# Mutating a Minibinder Against a Cyanobacterial Nucleotidyl Transferase Domain

The target was a polymerase nucleotidyl transferase domain-containing protein from Cyanophyceae, and the binder a 73-residue helical minibinder.

Target sequence: MNPKIQQIIQKLKTEFEQLYQNRLVTLILFGSQARGDADIGSDIDVLVVLKGTVQVGQEIKRTGQLIADLSLQNNEVINCIFMEENRFLHRQGPLLRNIRKEGILL

Starting binder sequence: ESIEDYLARKGKEKVRRAIERYLGNEEDIIDNAEIQLDIFFKLFIRAGYAYAALPAKAIVKEFLEEELEKLRQ

Here is the predicted structure of the unmutated complex.
Amino acid sequence: MNPKIQQIIQKLKTEFEQLYQNRLVTLILFGSQARGDADIGSDIDVLVVLKGTVQVGQEIKRTGQLIADLSLQNNEVINCIFMEENRFLHRQGPLLRNIRKEGILL
Amino acid sequence: ESIEDYLARKGKEKVRRAIERYLGNEEDIIDNAEIQLDIFFKLFIRAGYAYAALPAKAIVKEFLEEELEKLRQ
């Protein structure tokens, strides 16, 4: 994984640990960065797994400024997908199959 | 491929991924896509490519609306 991407991910991890504290179950890198086939225009895709009920729109709004600031400071597009722990553990589908296959626990 | 065409193509890819990742919830698709597109086009505007990024952004916003309309049917 590119050292620049590693530094961005570490900053993101630190910020989300501070924001969510014990509600944060795990962060998983997926997509082209996790596969190792990223190009210059590739997003940094991160799954954010949270305890309890997750209203995705609220979490997008809560983190939007943080994600935008990190993205602009580093000239990379960061994309976070928010998911309840129960859905992560028990649901199926193309997204979760890919994450279980290629995901990197952060 | 022109810079405008490149930016429109990459923006449409972000829309398609948002739809795939949040299928079944239009509000989540919109929220995710708009944040990613806002960041993406801002980066190119800051880099001096506003002449290409602004037209491409308009194309991609129209594409998002067209794709959402398809999902409503």

The site on the target combined helical residues (Val56 to Leu72), a strand (Val77 to Phe82) and an acidic pair, Asp43 and Asp45. The binder approached it with its first two helices. All structures and binding effects were computed rather than measured, and may be mistaken. Each mutant was built on and compared with the baseline, the best design up to that point.

## 1. Arg21 to Lys

Changing binder Arg21 to Lys lowered predicted affinity. In helix 1, arginine had formed a salt bridge with target Asp45 and rested against Phe30, Ile81 and Leu95. The mutant could not be placed reliably, suggesting that positive charge alone was insufficient.

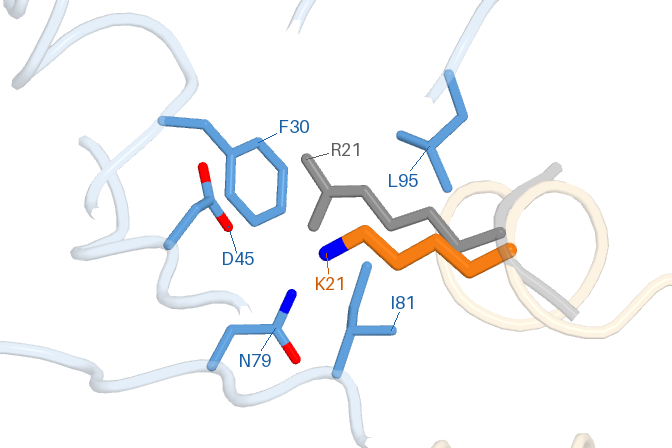
Arg21 to Lys, with the old side chain gray, the new one orange, and target residues including Phe30, Asp45 and Ile81 blue. Throughout, dashed lines are the polar contacts of just the one model drawn; the description keeps to bonds found in a majority of the models.

## 2. Asn32 to Gln

The Asn32 to Gln mutant came out behind in the prediction. Asparagine, in helix 2, had hydrogen-bonded to target Asn79. Glutamine left the binding mode uncertain, perhaps because its extra methylene pushed the amide out of register.

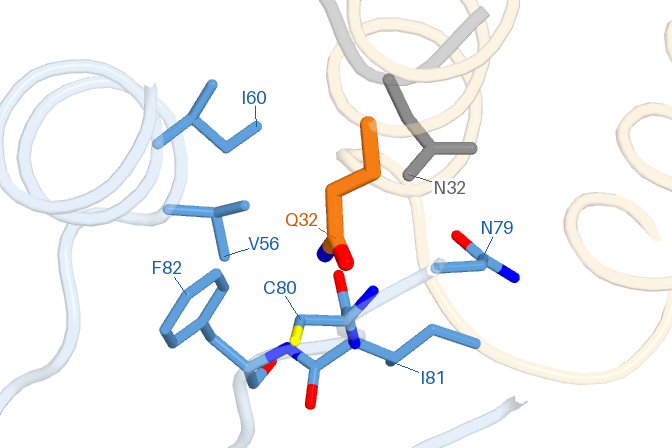
Asn32 to Gln, near target Ile60, Asn79 and Ile81.

## 3. Arg21 to Gly

With Arg21 changed to Gly, predicted affinity fell sharply, and no dependable complex emerged. Glycine offers neither a charge for target Asp45 nor a side chain for packing, and it may also have loosened helix 1.

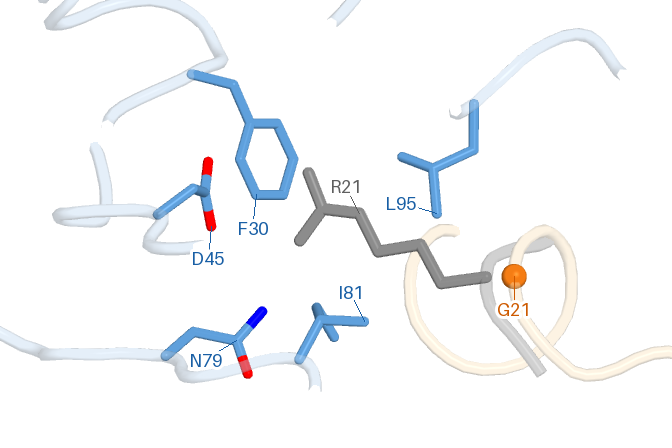
Arg21 to Gly, overlaid on the baseline pose beside target Phe30, Asp45 and Ile81.

## 4. Arg17 to Thr

Mutating Arg17 to Thr reduced predicted affinity. This helix 1 arginine had paired with target Asp43, a salt bridge that short, neutral threonine cannot make. That loss probably contributed, although the mutant's placement was uncertain.

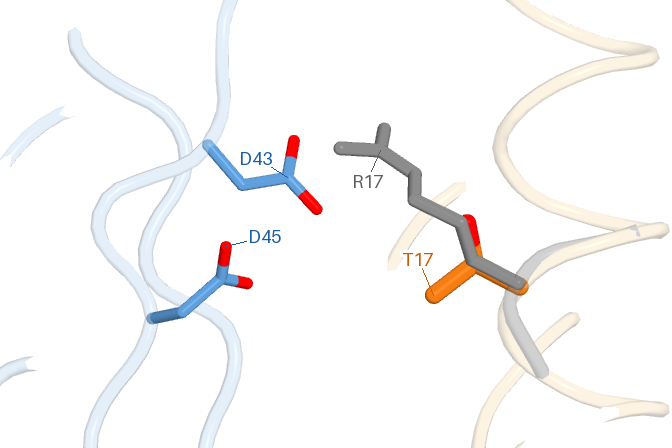
Arg17 to Thr, with target Asp43 and Asp45.

## 5. Ile39 to Ala

Ile39 to Ala came out far behind in the prediction. Isoleucine had reached from helix 2 to target Ala68, Ser71 and Val77. The mutant lacked a reliable docking position, plausibly because a methyl group left that space underfilled.

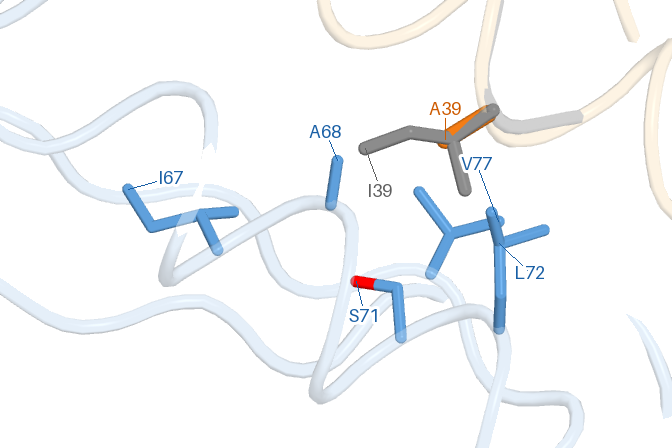
Ile39 to Ala, superimposed on the baseline pose near target Ala68, Ser71 and Val77.

## 6. Asn32 to Glu

The Asn32 to Glu mutation cut predicted affinity steeply and gave no trustworthy bound structure. Glutamate shares glutamine's extra length, but adds a charge and lacks a side-chain hydrogen-bond donor, which likely suited target Asn79 even less.

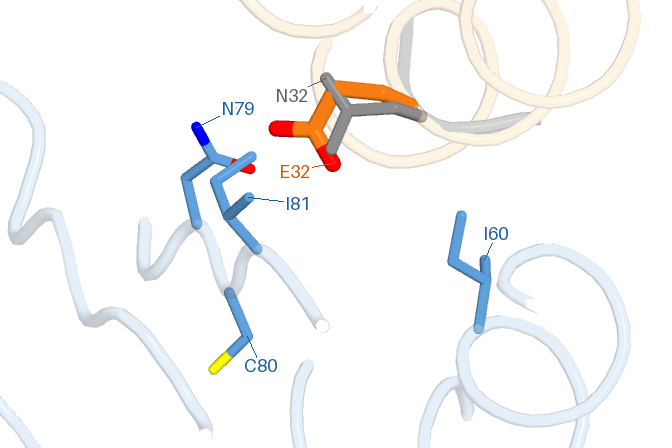
Asn32 to Glu, overlaid on the baseline pose beside target Asn79, Cys80 and Ile81.

## 7. Lys14 to Arg

Lys14 to Arg left predicted affinity essentially unchanged. Both side chains formed a salt bridge from helix 1 to target Asp43, so either cation apparently served. The starting design remained the baseline.

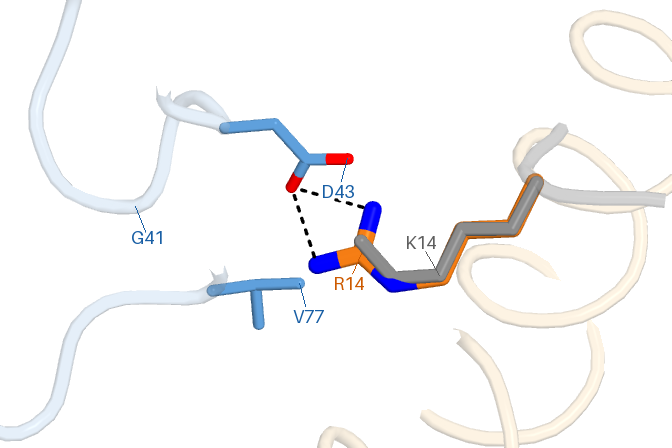
Lys14 to Arg, with target Gly41, Asp43 and Val77.

## 8. Asp31 to Leu

When Asp31 was changed to Leu, predicted affinity rose sharply. Aspartate, in helix 2, had touched target Ile60, whereas leucine spread across Gly57, Ile60 and Lys61. A nonpolar side chain probably covered this patch without the cost of stripping water from a carboxylate.

Farther along, binder Leu43 gained contact with target Glu76, and binder Arg46 hydrogen-bonded to target Asn75. This mutant became the baseline.

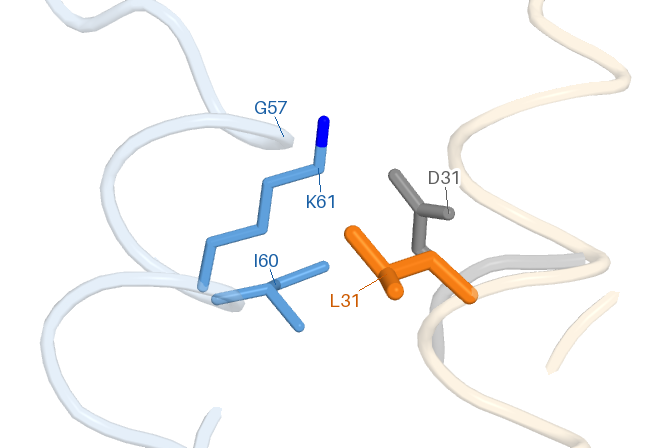
Asp31 to Leu, with target Gly57, Ile60 and Lys61.

## 9. Lys70 to Arg

Lys70 to Arg came out about level in the prediction and was not kept. Neither side chain, on helix 3, consistently reached the target. A hydrogen bond from binder Tyr6 to the backbone of target Ile40 disappeared without evident cost.

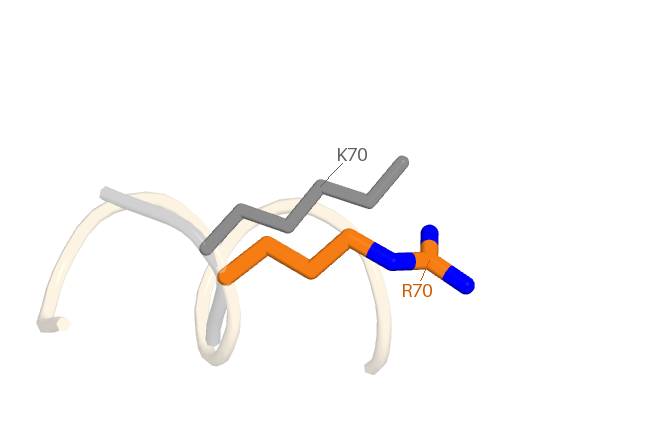
Lys70 to Arg, with no target residue close enough to draw.

## 10. Ile35 to Asn

After mutation of Ile35 to Asn, predicted affinity fell. This helix 2 isoleucine had only grazed target Ile60, and asparagine made no lasting contact. Lost hydrophobic surface or asparagine's poor helix propensity could have been responsible.

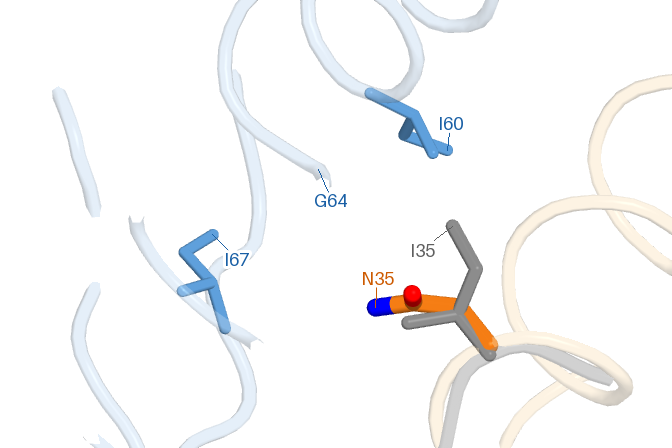
Ile35 to Asn, near target Ile60, Gly64 and Ile67.

## 11. Leu31 to Trp

Leu31 to Trp finished far behind in the prediction. Leucine's fit against target Gly57, Ile60 and Lys61 gave way to an uncertain binding mode. The indole was probably too bulky, implying that size mattered alongside hydrophobicity.

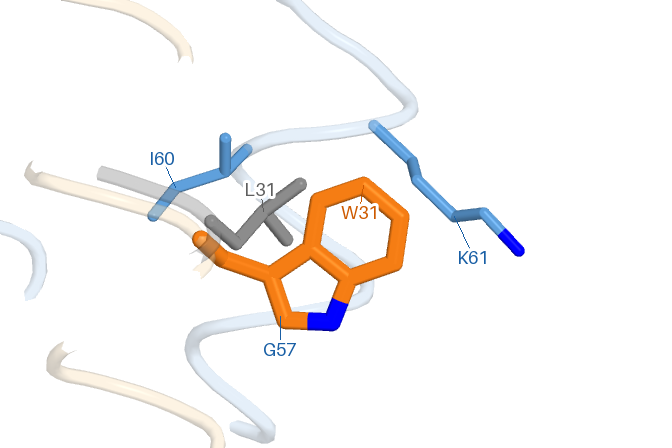
Leu31 to Trp, with target Gly57, Ile60 and Lys61.

## 12. Phe44 to Gln

Changing Phe44 to Gln raised predicted affinity, and the mutation joined Leu31 in the baseline. Neither residue at this helix 2 position maintained contact with the target. Binder Tyr22 gained a hydrogen bond to the backbone of target Phe82, while binder Tyr6 lost its bond to target Ile40. These indirect shifts did not clearly explain the gain.

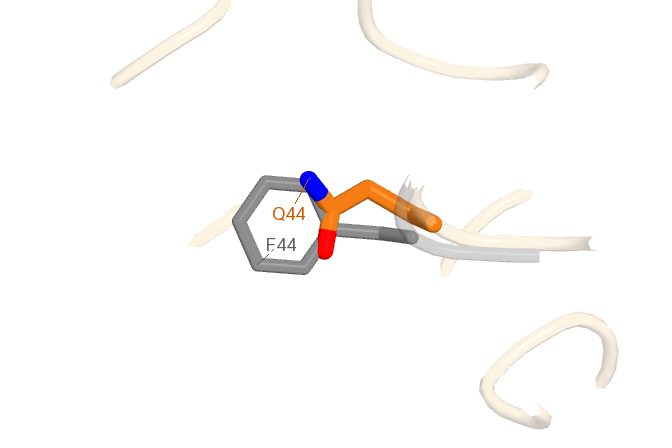
Phe44 to Gln, with no target residue within drawing range.

## 13. Phe40 to Leu

The Phe40 to Leu mutant trailed the baseline in the prediction. The ring, on helix 2, had lain against target Val77, which leucine only brushed. The smaller side chain apparently lacked the reach.

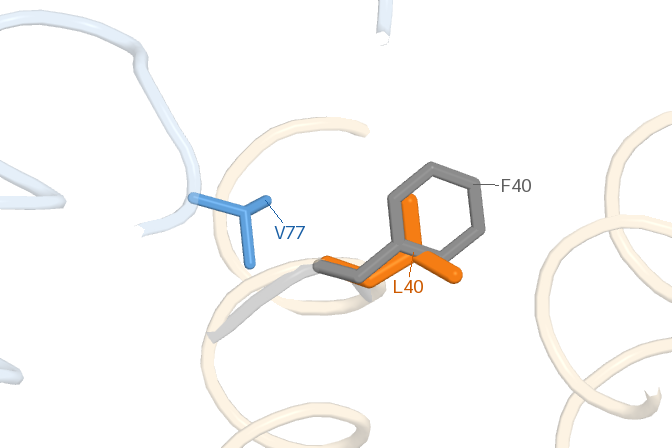
Phe40 to Leu, beside target Val77.

## 14. Ile39 to Leu

Ile39 to Leu caused a large fall in predicted affinity. Leucine still met target Ala68 and Ser71 but traded Val77 for Leu72. Binder Tyr22 lost contact with target Ile60, and binder Tyr22 and Gln36 lost their hydrogen bonds to the target backbone at Phe82 and Ile78, respectively. Because the two side chains are isomers, branching geometry was the likely cause.

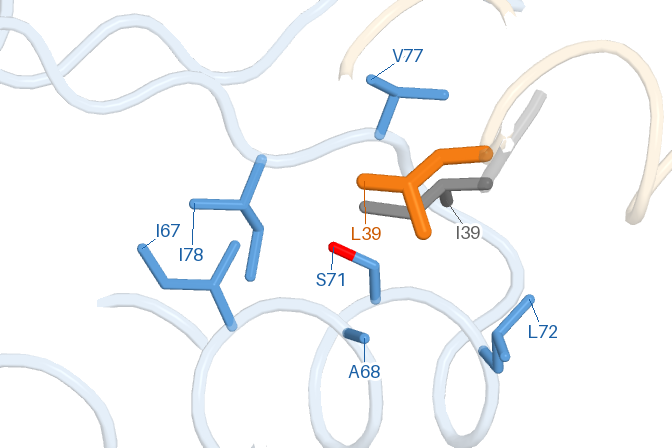
Ile39 to Leu, among target Ala68, Ser71, Leu72 and Val77.

## 15. Ile39 to Ala

Ile39 to Ala, repeated on the baseline carrying Leu31 and Gln44, lowered predicted affinity. Alanine merely skimmed target Ser71 and Leu72, although binder Gln36 gained contact with target Val77 and a hydrogen bond to Asn79. The penalty was milder than in mutant 5, possibly because the rest of the interface now gave more support.

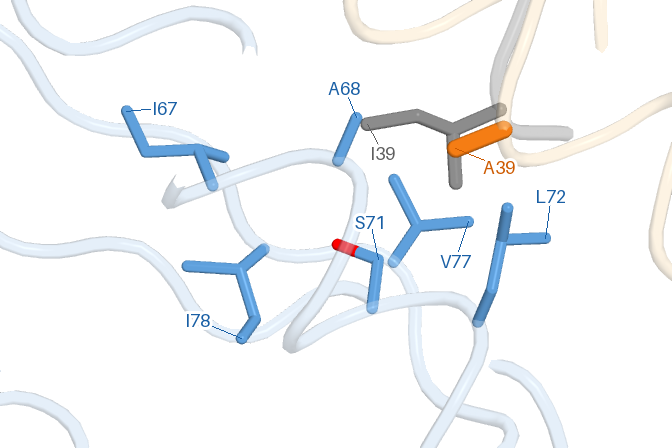
Ile39 to Ala, among target Ala68, Ser71, Leu72 and Val77.

## 16. Asp28 to Ala

Asp28 to Ala came out ahead in the prediction and became the baseline. Alanine, early in helix 2, preserved contact with target Val56 while giving up a hydrogen bond to the backbone of target Gly57. Removing a charge beside nonpolar valine may have outweighed that loss.

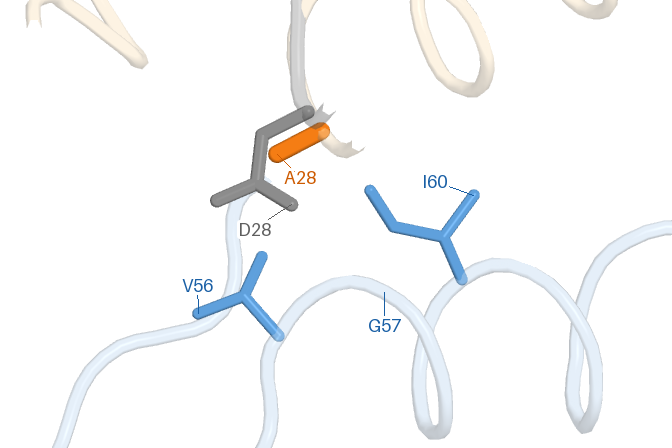
Asp28 to Ala, with target Val56, Gly57 and Ile60.

## 17. Ile39 to Tyr

On mutation of Ile39 to Tyr, predicted affinity dropped steeply. Tyrosine retained contact with target Ile67 and Ala68 and hydrogen-bonded to the Gly64 backbone, but abandoned Ser71 and Val77. Binder Tyr22 also parted from target Ile60, and binder Glu27 lost its salt bridge to target Lys61. The large ring presumably could not sit where isoleucine had.

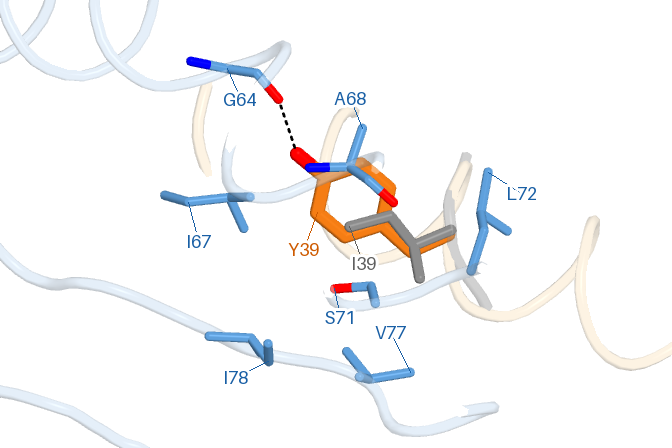
Ile39 to Tyr, among target Gly64, Ile67, Ala68, Ser71 and Val77.

## The final design and the target's preferences

The best design was mutant 16, which combined Asp28 to Ala, Asp31 to Leu and Phe44 to Gln. It came out far ahead of the start in the prediction, with a confidently modelled interface.

Final binder sequence: ESIEDYLARKGKEKVRRAIERYLGNEEAIILNAEIQLDIFFKLQIRAGYAYAALPAKAIVKEFLEEELEKLRQ

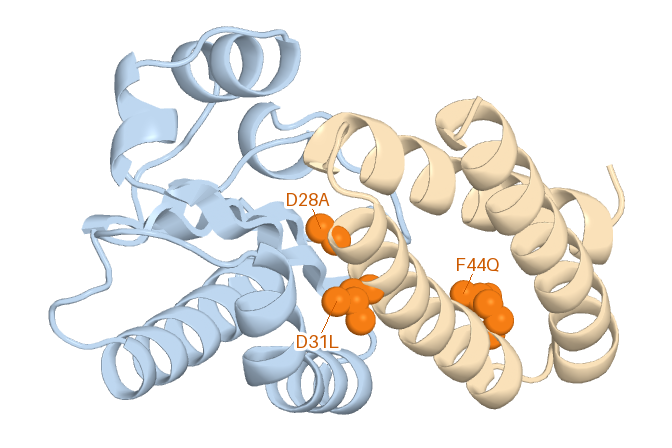
The final complex, with the target pale blue, the binder pale orange and side chains that differ from the start as orange spheres.

On binder helix 1, the predictions favored cations facing target Asp43 and Asp45: Lys or Arg at position 14, and Arg at 17 and 21. Binder Tyr22, never varied, added packing and a hydrogen bond to the target backbone.

On helix 2, they favored small Ala28 and medium-sized Leu31 against target Val56 and Ile60, the short amide of Asn32 facing target Asn79, and hydrophobic Ile35, Ile39 and Phe40. Binder position 39 was especially selective, preferring isoleucine to smaller, larger and isomeric replacements. Away from direct contact, Gln was preferred to Phe at binder position 44.

The predictions argued against acidic residues at binder positions 28, 31 and 32, bulky aromatics at 31 and 39, and shortened side chains at 17, 21, 39 and 40.